Biochemist: The target is a bacterial aldehyde ferredoxin oxidoreductase C-terminal domain-containing protein.

Target sequence: MKHELWTEGEKSQTFCLSGPRGDSARGLLGPGAKLAWTCEASSYFEAMTKYYEYMGWGEYKSGFPEQDKKTYKELGWE

Starting minibinder: SKYVNVDIKGMTIKKFIEILVDYIKEGKLTLEDAAEEYIDFVMKRLGMTKREVMVVNGPDDKSIVKEIAGILKDQQ

A model of the two together, with the target as the first chain:
């Protein structure tokens, strides 16, 4: 599934799913928000790993790896 | 929220982060507590559990700490 990184002002960030599942999160953005980056990922764990790598934050270590590694296909979202 | 007691109705993430940064600069809040306040704000604004926020809205405690720390560093 496609994910979006939105930025606004002084590096305020929102990282969310594209499409309807990300609508609530995008609803917290102001009018100055810009789409800065996108990625494709099959799970939240994969998405966060790519996000951390893009930001230069090193390895994403999940506090909930069993939940985070479930694929979107396994969740029935694709 | 434990530390930040403001009306959040209609508030954007950008505005709330600005409040958190101000609280930290005034010595009223730590980075770690600011991450908890951020997650609580998103939970309340979206009507989601903490678990749902983590799956749908992306950021975790550590990414929020890194984001706010980056903002503070850039303002010095």
């Amino acid at each position: 599934m496609k994910h979006e990184l939105w930025t606004e002002g002084e590096k305020s960030q929102t990282f969310c799913l594209s499409g309807p599942r990300g609508d609530s999160a995008r609803g917290l953005l102001g009018p100055g928000a810009k789409l800065a980056w996108t990625c494709e990922a099959s799970s939240y764990f994969e998405a966060m790993t790519k996000y951390y790598e893009y930001m230069g934050w090193g390895e994403y270590k999940s506090g909930f790896p069993e939940q985070d590694k479930k694929t979107y296909k396994e969740l029935g979202w694709e | 929220s434990k530390y930040v007691n403001v009306d959040i109705k209609g508030m954007t993430i950008k505005k709330f982060i600005e409040i958190l940064v101000d609280y930290i600069k005034e010595g009223k809040l730590t980075l770690e507590d600011a991450a908890e306040e951020y997650i609580d704000f998103v939970m309340k604004r979206l009507g989601m559990t903490k678990r749902e926020v983590m799956v749908v809205n992306g950021p975790d405690d550590k990414s929020i700490v890194k984001e706010i720390a980056g903002i503070l560093k850039d303002q010095q």

The structures and binding changes we discuss are computed predictions, not observations.

Binder T12 grazes target L28, L29 and G30, binder K62 grazes target Y52 and K61, and binder Q75 has no steady contact. Evaluate T12F, K62R and Q75V together: better binder, worse binder, or equivalent?

Structural biologist: A far worse binder, as predicted, with no reliable pose. No single substitution can be blamed, and the starting design remains the incumbent, our best so far.

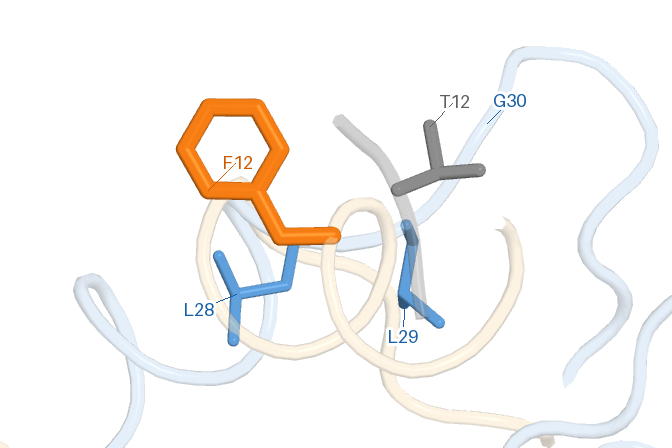
T12F overlaid on the starting pose, with the old side chain gray, the new one orange, and target L28, L29 and G30 blue. These views use one predicted model apiece and draw its polar contacts as dashes; the text goes by what most predictions agree on, which may be fewer bonds.

Biochemist: Binder R51 only brushes target Q67. Does R51Q hurt binding?

Structural biologist: Yes, it hurts predicted binding badly, leaving no dependable pose. Losing the positive charge may matter, but that faint contact doesn't explain it.

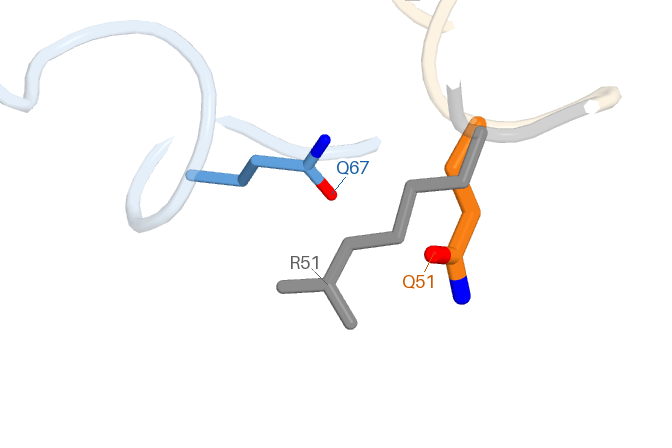
R51Q overlaid on the starting pose beside target Q67.

Biochemist: Binder Q75 has no lasting partner. Should I expect Q75S to leave binding intact, or change it?

Structural biologist: Expect a large change for the worse. No convincing complex emerges, and the contacts don't say why.

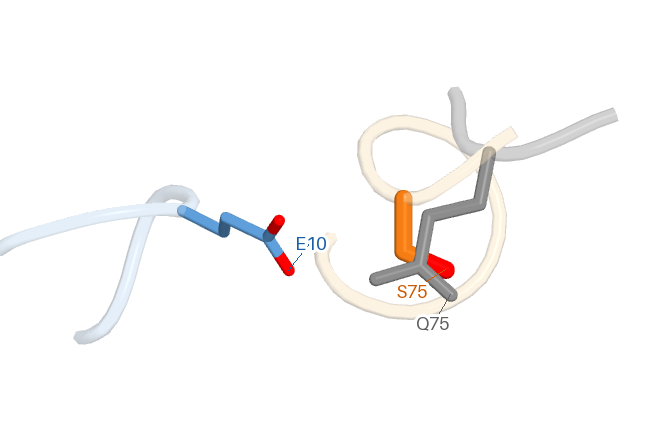
Q75S placed on the starting pose, with target E10.

Biochemist: Binder R45 rests against target L28. Does R45A leave affinity intact?

Structural biologist: No, predicted affinity drops sharply, and the pose becomes uncertain. Arginine's long aliphatic stem probably covers the leucine as alanine cannot.

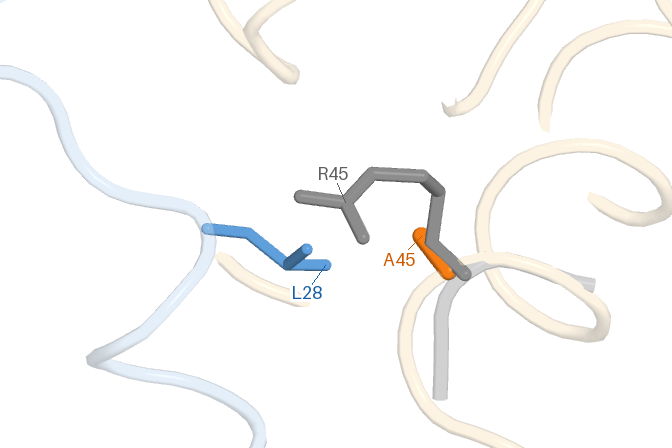
R45A overlaid on the starting pose near target L28.

Biochemist: Binder N57, in helix 3, lies against target A25. Would you expect N57M to loosen the binder's hold?

Structural biologist: No, it greatly tightens the predicted hold, so this design becomes the incumbent. M57 keeps that contact, and its backbone hydrogen-bonds to target Y44, while binder M54 loses its equivalent bond. Binder I13, K50 and R51 gain contacts with target T14, F64 and Q67, respectively; binder I17 and V42 leave target S12 and L28. Nonpolar methionine plausibly suits the alanine better than a polar amide does.

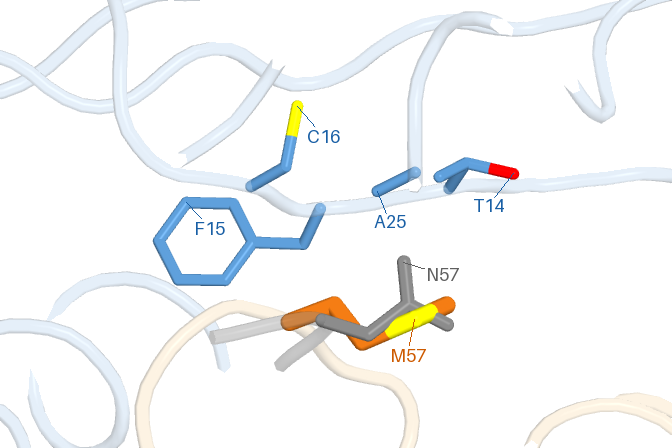
N57M with target T14, F15, C16 and A25.

Biochemist: Binder R45 touches target L28, and binder V55 touches target Q67 and W77. Binder D60 meets target M48 and hydrogen-bonds to Y52. Evaluate R45D, V55F and D60E: better, worse, or equivalent?

Structural biologist: Far worse in the prediction, with no settled pose. A carboxylate beside leucine, a crowded ring or a displaced hydrogen bond could each be responsible.

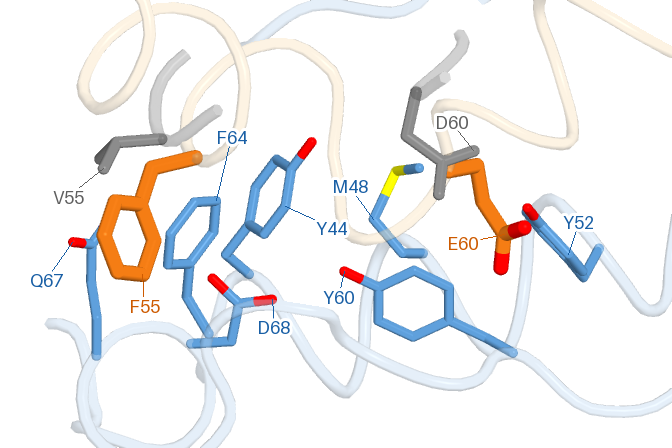
V55F and D60E on the incumbent's pose, with target Y44, M48, Y52 and Q67.

Biochemist: Binder M54 contacts target F64, binder V55 meets target Q67 and W77, and binder K66 leans on target W57. Do M54F, V55H and K66Y hurt binding?

Structural biologist: Yes, computed binding suffers greatly, and the binder cannot be placed reliably. The new rings may crowd this aromatic surface, though their effects can't be separated.

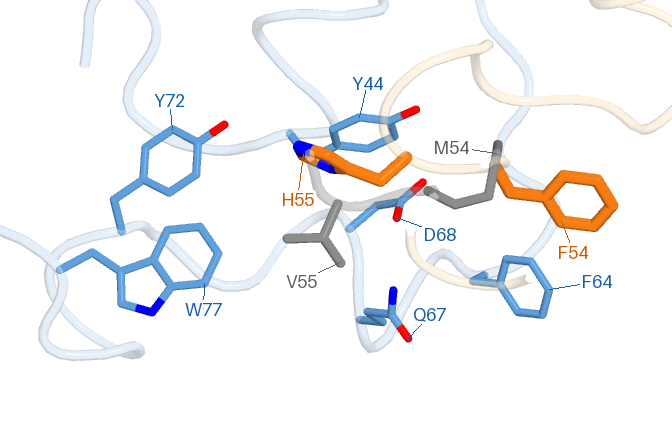
V55H and M54F on the incumbent's pose, with target Y44, F64, Q67 and W77.

Biochemist: Binder D74 pairs with target K11 in the starting design but has no steady contact in the incumbent. Should I expect D74A to leave binding intact, or change it?

Structural biologist: Change it, much for the worse, with no trustworthy pose predicted. The incumbent's contacts offer no explanation.

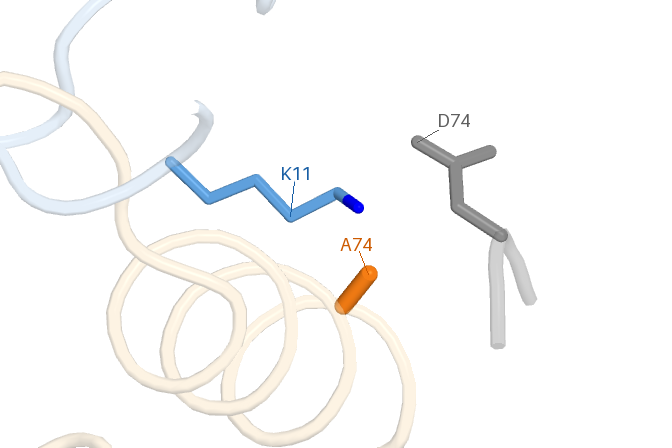
D74A placed on the incumbent's pose near target K11.

Biochemist: Binder I13 touches target T14 and L28, with a backbone hydrogen bond to the latter. Binder D60 engages target M48 and Y52, while binder D74 lacks a partner. Do I13V, D60H and D74F leave affinity intact?

Structural biologist: No, modelled affinity falls steeply, without a credible pose. Reduced packing at 13 or a lost hydrogen bond at 60 might contribute, but neither is isolated.

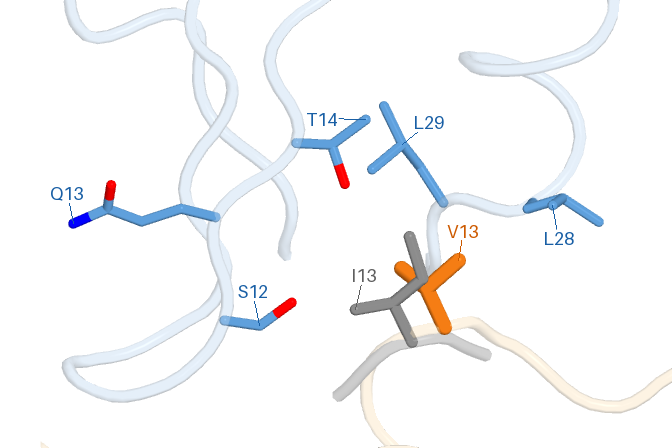
I13V with target S12, Q13, T14, L28 and L29.

Biochemist: Binder P59, in a loop, skims target Q13 and Y51. Would you expect P59I to loosen the hold?

Structural biologist: No, the predicted hold is far tighter, and P59I joins N57M in the incumbent. The I59 backbone hydrogen-bonds to target Y44. Binder R51 trades its hydrogen bond to target Q67 for a salt bridge with D68, binder V55 swaps target Q67 for Y44, and binder K50 leaves target F64. Replacing proline frees the backbone and restores an amide hydrogen, which may help the loop settle.

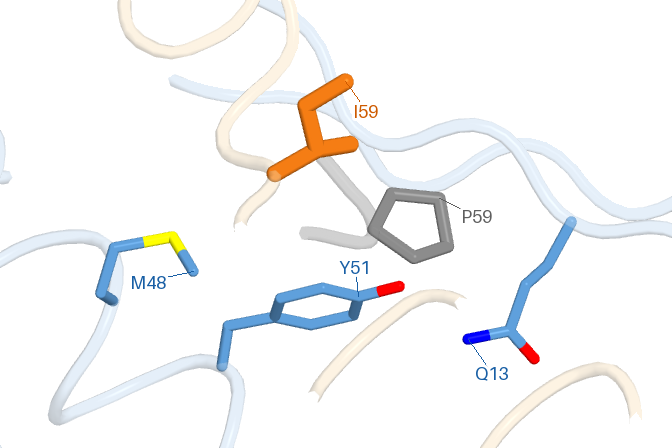
P59I with target Q13, M48 and Y51.

Biochemist: Binder K14 lies against target E8 and S12, binder V55 against target Y44 and W77, and binder D74 remains unpaired. Evaluate K14S, V55L and D74A: better, worse, or equivalent?

Structural biologist: A better binder by prediction, and all three carry forward. S14 hydrogen-bonds to target E8, L55 keeps both aromatic partners, and A74 touches target E10. Binder T12 also settles against target L29 and G30, and binder I17 regains target S12. Serine's bond or leucine's extra bulk may help. Since D74A alone is predicted to hurt an earlier incumbent, its effect may be outweighed or depend on context.

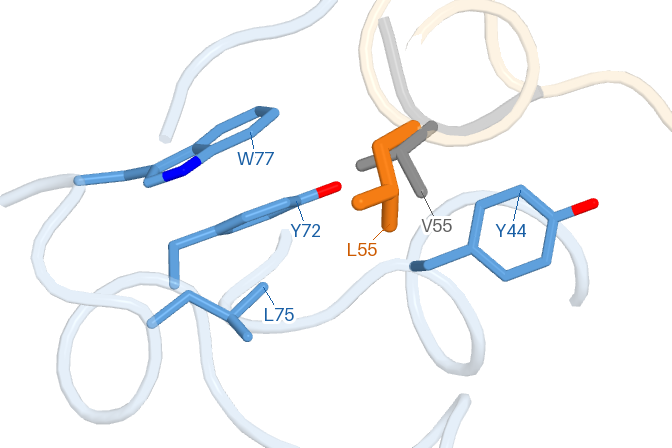
V55L with target Y44, Y72, L75 and W77.

Biochemist: Binder L55 sits against target Y44 and W77, binder V56 shares a backbone hydrogen bond with target L17, and binder I71 touches target K11. Do L55V, V56F and I71H hurt binding?

Structural biologist: Yes, severely, in a prediction that yields no clear pose. Earlier incumbents accommodate V55, so suspicion falls more on the bulky F56 or polar H71.

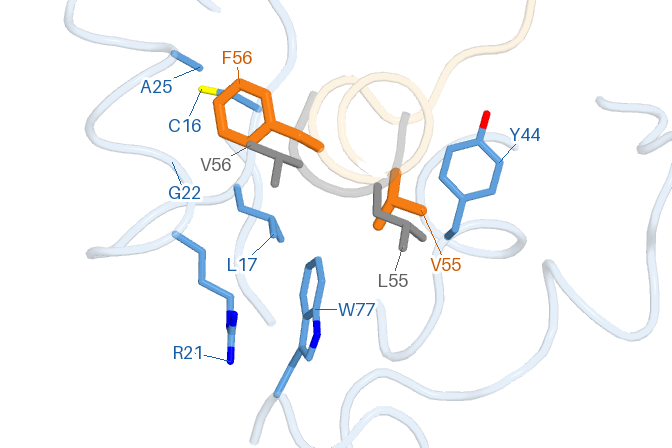
V56F and L55V on the incumbent's pose, with target L17, A25, Y44 and W77.

Biochemist: Binder R51 touches target Q67 and pairs with D68. Binder L55 meets target Y44 and W77, and binder I59 bonds to that tyrosine through its backbone. Should I expect R51E, L55E and I59F to leave binding intact, or change it?

Structural biologist: Expect much weaker binding, with no well-defined complex. E51 could repel target D68, and E55 puts charge against aromatic rings, but F59 may contribute too.

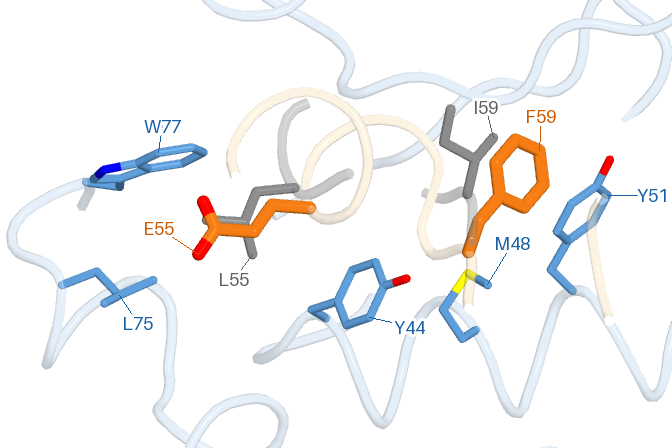
L55E and I59F on the incumbent's pose, with target Y44, M48, Y51 and W77.

Biochemist: Binder I13 contacts target T14 and L28, binder L46 covers target S24, A25 and L28, and binder I71 meets target K11. Do I13K, L46E and I71V leave affinity intact?

Structural biologist: No, predicted affinity drops sharply. K13 keeps the backbone bond to target L28 and hydrogen-bonds to the Q13 backbone, but loses isoleucine's packing. E46 retains only target S24, adding a hydrogen bond, and V71 keeps target K11. Binder F41, V42 and R45 gain contacts, while binder S14, I17 and R51 lose some. The new bonds probably cannot repay the cost of placing charges around target L28.

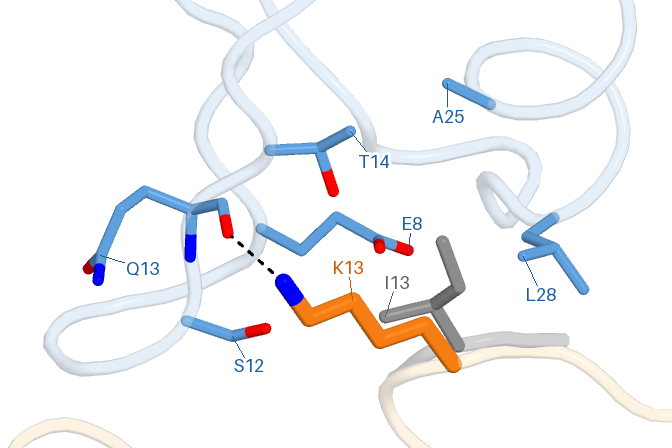
I13K with target Q13, T14, A25 and L28.

Biochemist: Binder I17, in helix 1, rests on target S12. Would you expect I17Y to loosen the hold?

Structural biologist: Yes, the modelled hold loosens greatly, and the binder's placement is unresolved. Tyrosine may be too large to fit against this target strand.

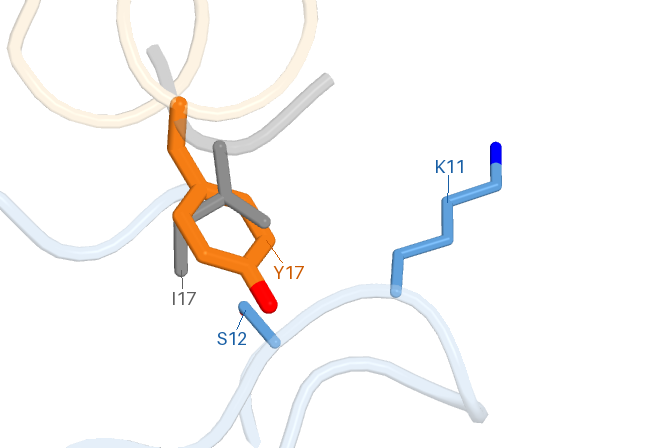
I17Y overlaid on the incumbent's pose beside target K11 and S12.

Biochemist: Binder S63, in helix 4, touches target Y52 and hydrogen-bonds to it through the backbone. Evaluate S63T: better, worse, or equivalent?

Structural biologist: About equivalent in predicted binding, so the incumbent stays. T63 still touches and hydrogen-bonds to target Y52 and also reaches M48, while binder I71 gains target S12. Binder I59 and D60 lose their bonds to target Y44 and Y52, so gains and losses may cancel.

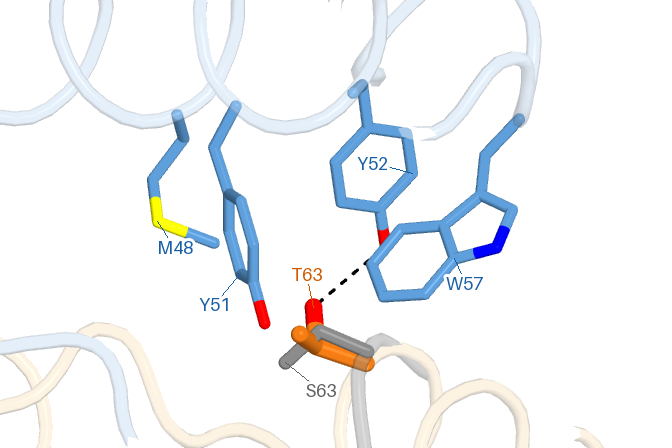
S63T with target M48, Y51, Y52 and W57.

Biochemist: Binder V56, in helix 3, bonds backbone to backbone with target L17. Does V56M hurt binding?

Structural biologist: Yes, predicted binding is far weaker. M56 loses that bond and meets target W77. The pose shifts, separating binder T12 from target L29 and G30, and binder I13 from target T14. A longer side chain probably keeps the backbones apart, which also fits the design containing V56F.

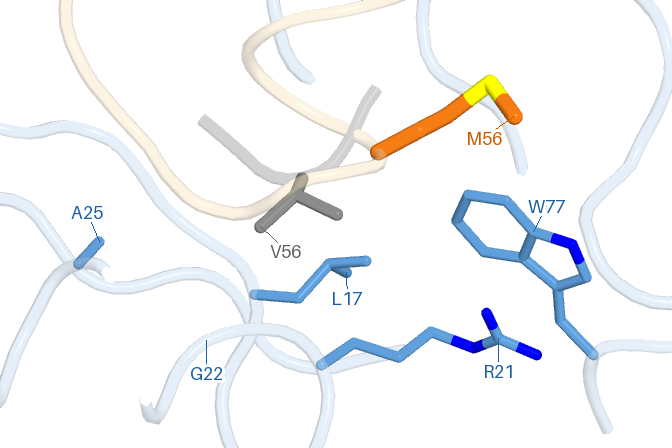
V56M with target L17, R21, G22, A25 and W77.

Biochemist: Which design ranks best overall?

Structural biologist: The one carrying K14S, V55L, N57M, P59I and D74A, predicted to bind far better than the start, with a confidently modelled interface.

Its sequence: SKYVNVDIKGMTISKFIEILVDYIKEGKLTLEDAAEEYIDFVMKRLGMTKREVMLVMGIDDKSIVKEIAGILKAQQ

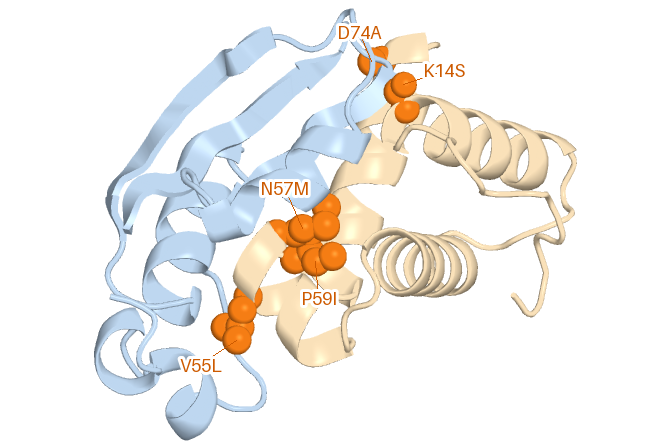
The final complex, with the target pale blue, the binder pale orange, and side chains differing from the start as orange spheres.

Biochemist: What does this target want from a binder?

Structural biologist: The predictions favor nonpolar side chains in and just after helix 3 that allow backbone hydrogen bonds to target L17 and Y44. Binder M57 and I59 have the clearest support, along with compact V56. Leucine or valine at 55 suits target Y44 and W77.

Around target L28, they favor the aliphatic surfaces of binder I13, R45 and L46. Polar partners complete the interface: binder S14, R51, D60 and E67 meet target E8, D68, Y52 and Y51, respectively, and serine or threonine serves at 63.

They disfavor extra bulk at binder positions 17 and 56 and, judging only from combined substitutions, charges at 13, 46 and 55. Even a position without steady contacts, such as binder Q75, may not be safe to change.